User: The target is UPF0250 protein NOR51B_2089, from Gammaproteobacteria: MSPQDPPKIEFPCPYPIKVVGRAGEALEVAIIEIFTRHADDFDQSLMQVRASRAGTFVSITIVIEATGSDQLSALHEDLMATGLVSMVI

The starting design is a 69-residue minibinder: GEEEAFAFPKRRLKRLQSLESMELTRKQRRKLRRLIRAFERMRSSGSSDALAAFYEALDDFALYIFENQ

Folding the sequences together gives this model.
């Protein structure tokens, strides 16, 4: 790669997905179900959780071996459809 | 294909732009501006430091704005 080429994403690759929502068991259960369905390498013990100051919201980071944009789009759609997620990026 | 591999910076930019449509306080707008700068550094450099800085700024912004409604 020359210095003139911009960085780009090549699949498969490690891809961190960040999910923000209200803290609670319902959010955790939904994330586990969705990622188990879409990502063969999902390991819930590796989820990284950061809570807001008052603890009412959490940011959960899940790293998967992403296989393509269709997988990432399906994850996003399913996460947003729960009604429990404020933001996915 | 490979063209979809280039969609992720664009998808993330669209999500950041949707946050700009929110009515933001002065503090929230400062955090959003910092987040956008971190995104641009991540996109241009691709370094692990720039990636970590982006995710730190994202947490700072998102957790602040949603908790403070």
């Amino acid at each position: 790669m020359s210095p003139q080429d911009p960085p780009k994403i090549e699949f498969p690759c490690p891809y961190p997905i960040k999910v923000v929502g209200r803290a609670g068991e319902a959010l955790e259960v939904a994330i586990i179900e969705i990622f188990t369905r879409h990502a063969d390498d999902f390991d819930q013990s590796l989820m990284q959780v950061r809570a807001s100051r008052a603890g009412t919201f959490v940011s959960i980071t899940i790293v998967i071996e992403a296989t393509g944009s269709d997988q990432l789009s399906a994850l996003h759609e399913d996460l947003m459809a729960t009604g429990l997620v404020s933001m996915v990026i | 294909g490979e063209e979809e591999a280039f969609a992720f910076p664009k998808r993330r930019l669209k999500r950041l732009q949707s946050l700009e449509s929110m009515e933001l306080t002065r503090k929230q707008r400062r955090k959003l501006r910092r987040l956008i700068r971190a995104f641009e550094r991540m996109r241009s450099s691709g370094s692990s430091d720039a990636l970590a800085a982006f995710y730190e700024a994202l947490d700072d912004f998102a957790l602040y704005i949603f908790e403070n409604q």

How does it sit on the target?

Expert: The binder's fourth helix lays L58, A62, L63 and F66 across the target's strands, with D59 pairing with target K18 and R50, and E67 reaching a loop. Its second helix meets target Y15, S73, H76 and I89. All structures and binding effects here come from computation, not measurement.

User: Binder A62 rests against target V20 and M87. Rate A62L: helps, hurts, or neutral?

Expert: It helps greatly, by prediction, and becomes the working design. Leucine touches target V20 and I89, while binder L19 picks up M87 and binder E56 and D60 engage target R50. The larger side chain probably fills hydrophobic space that alanine leaves empty.

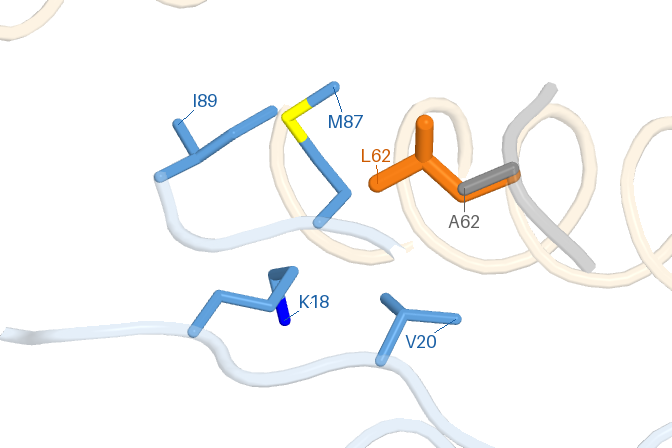
A62L beside target K18, V20, M87 and I89, with the old side chain gray, the new one orange and target residues blue. Each close-up shows one of several predicted models, with close polar atoms joined by dashes; some don't hold up in repeat predictions, and the text doesn't count them.

User: In the second helix, binder R15 touches target H76 and I89. In the model, does R15L tighten or loosen the complex?

Expert: It loosens the modelled complex, so arginine stays. Leucine trades target H76 for M87, and binder L19 loses its own M87 contact. The added hydrophobic group may merely redistribute the packing.

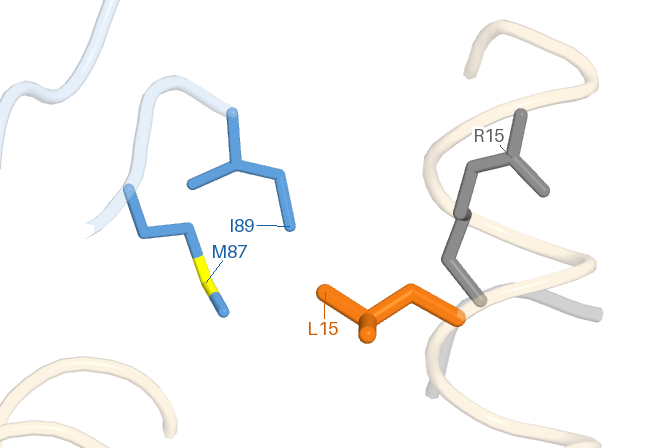
R15L near target M87 and I89, with the old binder laid onto the new pose.

User: Binder E67 hydrogen-bonds to target S52, T56 and the A54 backbone. Does E67Y make the binder less effective?

Expert: Yes, it is predicted to be far less effective, and is dropped. The variant cannot be placed reliably, so its contacts are unknown. A bulky ring probably cannot replace a carboxylate that accepts hydrogen bonds from around the loop.

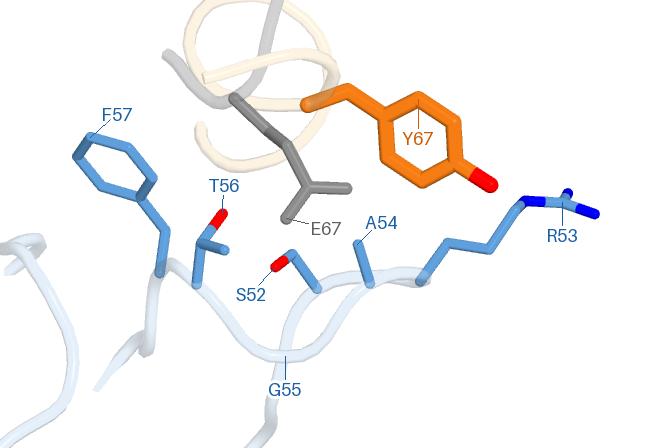
E67Y laid onto the earlier design's pose, beside target S52 through F57.

User: Binder L63 lies against target R50, S52 and F57 through S59. What is your verdict on L63F?

Expert: Unfavourable; predicted binding goes down, and leucine stays. The ring keeps those neighbours and adds target A51, but binder L62 loses target V20, and binder E67 loses part of its hold on the loop. The extra bulk seems to disturb adjacent contacts.

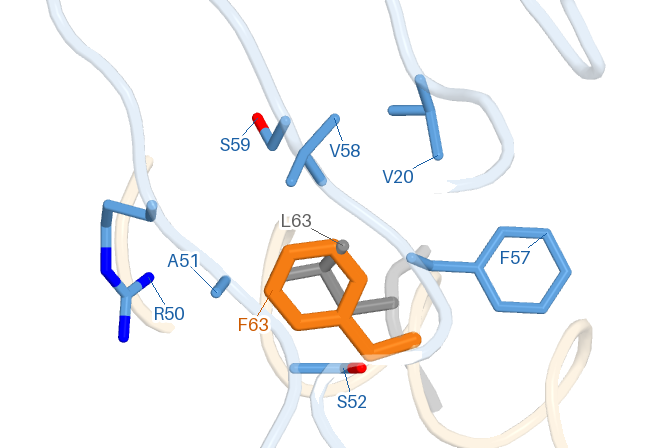
L63F among target V20, R50 through S52, and F57 through S59.

User: Binder F66 covers target V20, F57, S86 and M87. Does F66H help, hurt, or do neither?

Expert: It hurts predicted binding badly and is discarded. Histidine keeps the same partners and hydrogen-bonds to target S86, but binder E56 and E67 lose bonds to target R50 and T56. This largely hydrophobic patch likely suits a nonpolar ring better.

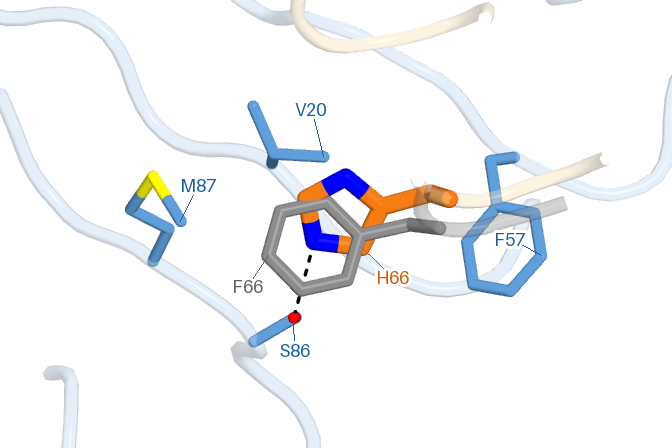
F66H against target V20, F57, S86 and M87.

User: Back at binder R15, beside target H76 and I89, does R15I tighten or loosen the modelled complex?

Expert: It loosens it in the model and is not kept. Isoleucine touches only I89 and the pose shifts, bringing binder R11 to target H76 and parting binder L19 from target M87. That rearrangement may contribute to the loss.

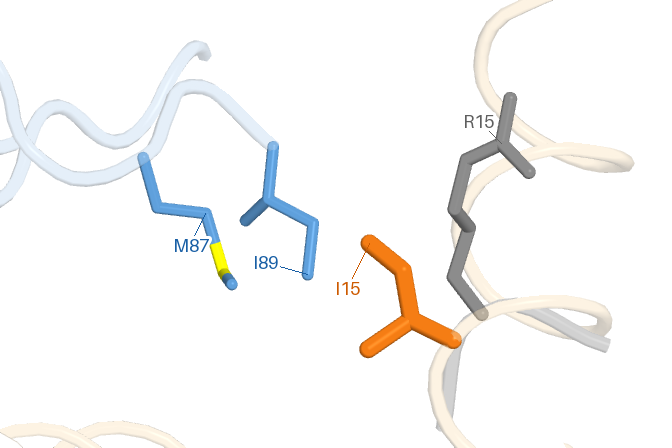
R15I near target M87 and I89, with the old binder superposed on the new pose.

User: Binder A7, in the first helix, touches target I9, and binder Y55, in the fourth, touches target K18. Does A7L+Y55N make the binder less effective?

Expert: No, the prediction is more effective, and both mutations join the working design. L7 has no lasting target contact, N55 only grazes K18, and binder E67 gains target F57, while binder D59 and F66 lose some packing. These contacts don't explain the gain, and neither mutation can be credited alone.

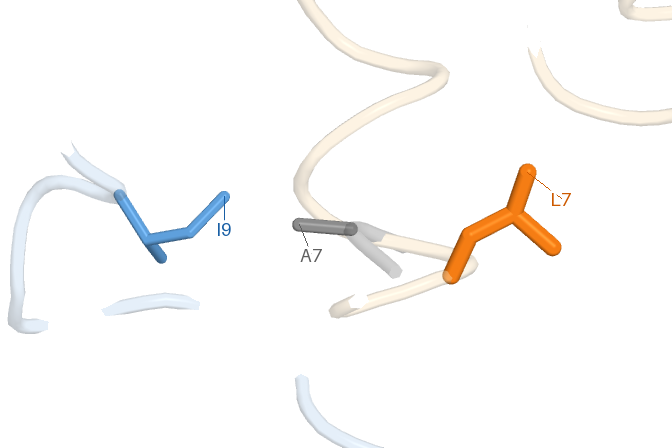
A7L beside target I9.

User: Binder E23 sits in a loop, with no regular partner on the target. What verdict would you give E23P?

Expert: Neutral; computed binding is about flat, and the working design keeps glutamate. Proline finds no partner either, and the loop apparently tolerates its rigidity.

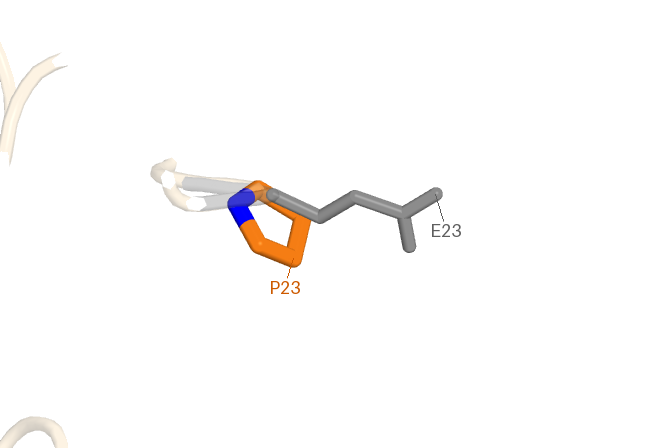
E23P, with no target residue near enough to draw.

User: Binder R15 meets target H76 and I89, while binder E67 holds the target loop around S52 and T56. How do you rate R15E+E67L?

Expert: It hurts severely in the prediction and is dropped. No dependable pose emerges. Leucine's side chain cannot hydrogen-bond to the loop, which fits the E67Y result, but the charge reversal at binder position 15 may also matter.

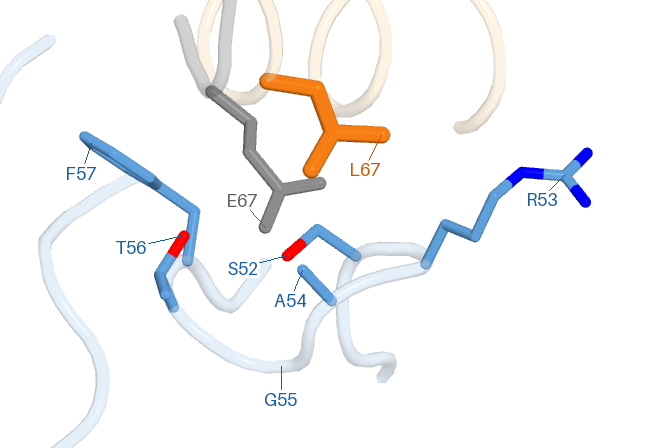
E67L laid onto the earlier design's pose, beside target S52 through F57.

User: In the second helix, binder R11 hydrogen-bonds to target S73 and the S69 backbone and touches L72. Binder R12 lies against target Y15 and I89. Does R11Y+R12K tighten or loosen the complex?

Expert: It loosens the modelled complex, so the pair is set aside. K12 keeps its neighbours and bonds to the backbone of target P16 and I89, whereas Y11 only brushes target Y15. Losing the bonds to the target helix is a plausible cost, though this round cannot separate the mutations.

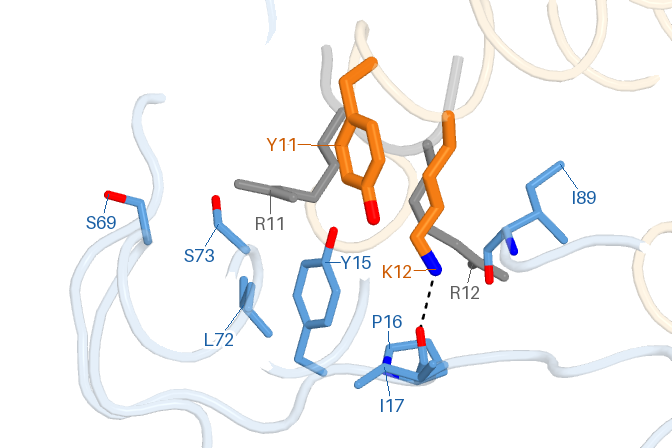
R11Y+R12K among target Y15, P16, I17, S69, L72, S73 and I89.

User: Binder L62 contacts target V20 and I89. What is the verdict on L62I?

Expert: Unfavourable; expected binding falls, and leucine remains. Isoleucine keeps V20 but not I89, and binder R11, E56 and E67 also lose contacts. With size unchanged, branching nearer the backbone probably fits this site less well.

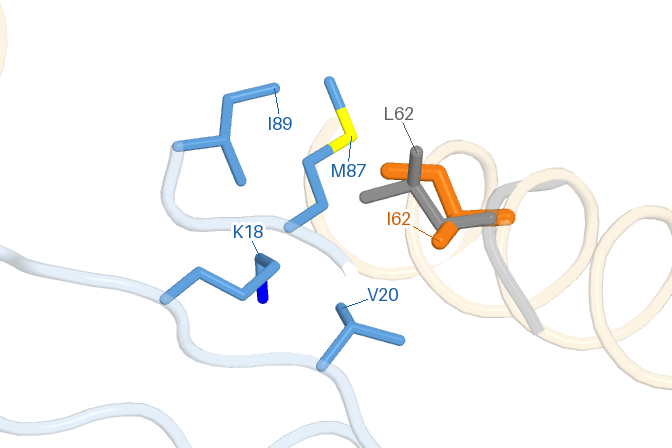
L62I beside target K18, V20, M87 and I89.

User: Binder R12 still leans on target Y15 and I89. Does R12K alone make the binder less effective?

Expert: No, it is predicted to be more effective, and it enters the working design. Lysine keeps both contacts and hydrogen-bonds to the target P16 backbone, while binder D59 regains packing against target K18. The shorter side chain may place its charge better for that backbone carbonyl. This also points to R11Y as the liability in the earlier pair.

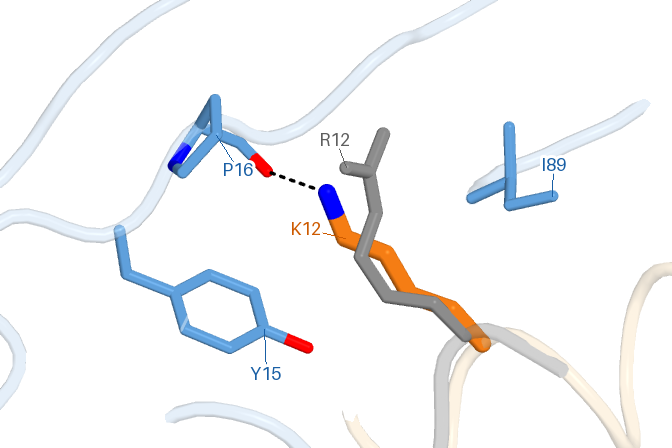
R12K with target Y15, P16 and I89.

User: Binder F8, in a loop, now makes no consistent contact with the target. Rate F8I: helps, hurts, or neutral?

Expert: It hurts computed binding, so phenylalanine stays. Isoleucine does not engage the target either, and binder R43 loses target P6. Direct contacts don't explain this, though the ring might help shape the binder's loop.

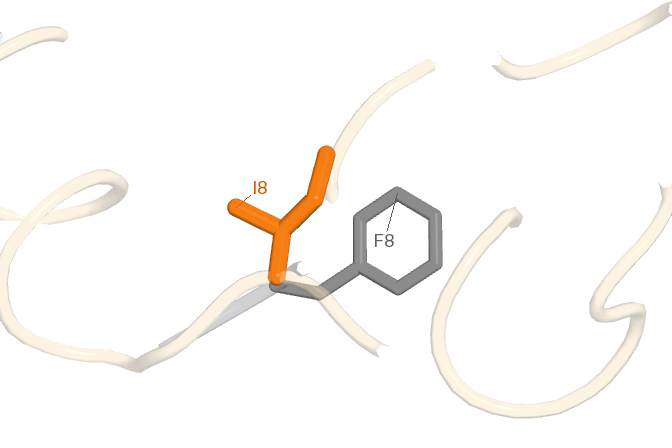
F8I, with no target residue within drawing range.

User: Binder L19, in the second helix, rests on target M87. Does L19M tighten or loosen the modelled complex?

Expert: It loosens it in the model and is left out. Methionine only skims M87 and the pose shifts. Some contacts form elsewhere, but binder F6 loses target P14, and binder P9 loses target I9 and Y15. The less flexible leucine may brace this edge better.

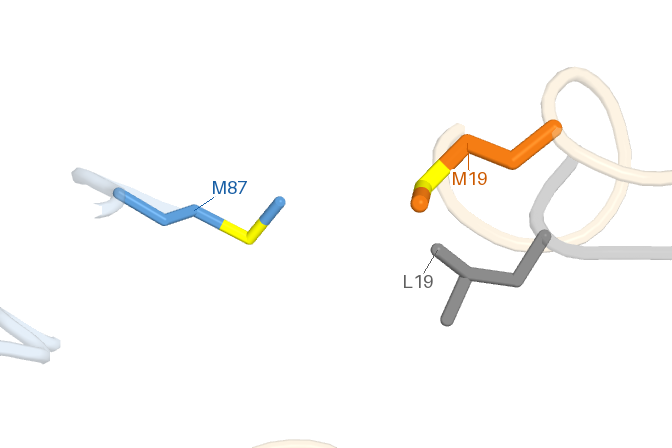
L19M beside target M87, with the old binder laid onto the new pose.

User: Binder R15 still touches target H76 and I89. Does R15T make the binder less effective?

Expert: No, it is about equally effective by prediction, and arginine is retained. Threonine touches target M87 and I89, as leucine does here, so losing H76 need not be costly. The contacts don't explain why threonine fares better than leucine or isoleucine, and the working design has changed since those rounds.

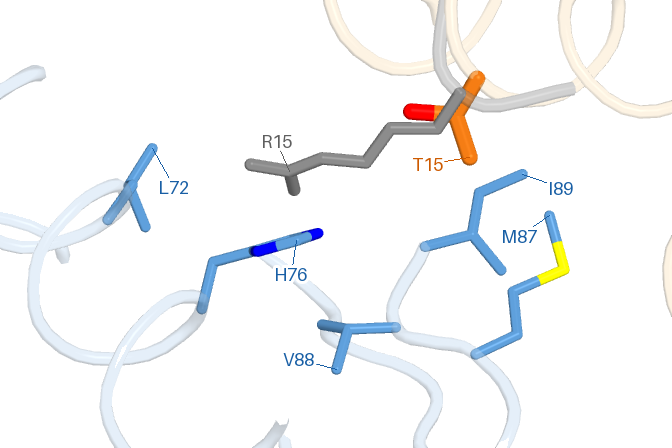
R15T near target L72, H76, M87, V88 and I89.

User: Neither binder E4, in the first helix, nor binder F8 holds a steady target contact. What is your verdict on E4Q+F8I?

Expert: Unfavourable; predicted binding drops, and neither is kept. Q4 has no stable partner, I8 just grazes target I9, and binder F6 loses target P14. F8I is unfavourable alone and may account for this, leaving the effect of E4Q uncertain.

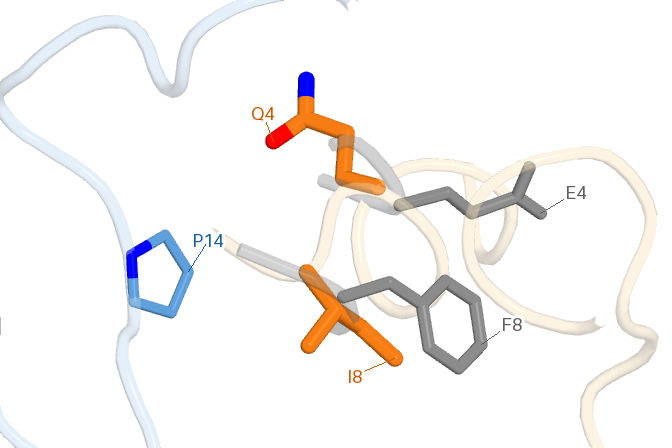
E4Q+F8I with target P14.

User: Which design is best overall?

Expert: The one carrying A7L+R12K+Y55N+A62L, which has a confidently modelled interface and is predicted to bind far better than the start: GEEEAFLFPKRKLKRLQSLESMELTRKQRRKLRRLIRAFERMRSSGSSDALAAFNEALDDFLLYIFENQ

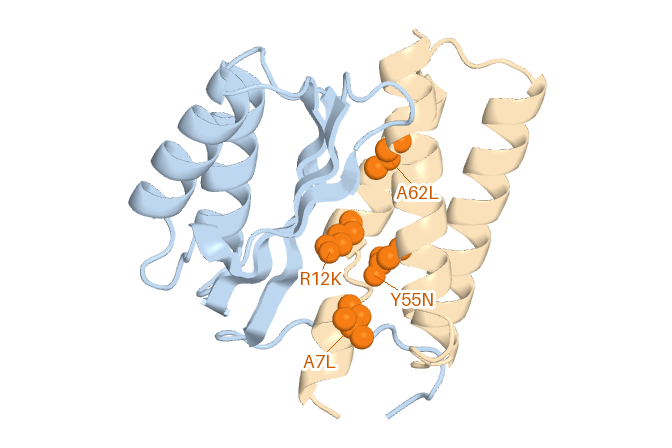
The whole final complex, with the target pale blue, the binder pale orange and side chains that differ from the start as orange spheres.

User: What does this target want from a binder?

Expert: The predictions favour a closely fitted hydrophobic face on the binder's fourth helix: leucine at 62 against target V20, leucine at 63 along target F57 through S59, and phenylalanine at 66 over target F57 and M87. Acidic residues flank it. Binder E67 hydrogen-bonds to the target's S52 to T56 loop, while binder D59 and D60, untested by mutation, form salt bridges with target R50, and D59 with K18 too.

On the second helix, they favour arginine at 11 for target S69 and S73, lysine at 12 for the target P16 backbone, and leucine at 19 on target M87. Binder position 15 accepts arginine or threonine.

They argue most strongly against tyrosine at binder position 67, probably leucine there too, and histidine at 66. They also disfavour phenylalanine at 63, alanine or isoleucine at 62, methionine at 19, leucine or isoleucine at 15, and isoleucine at 8, even though that position has no steady hold on the target.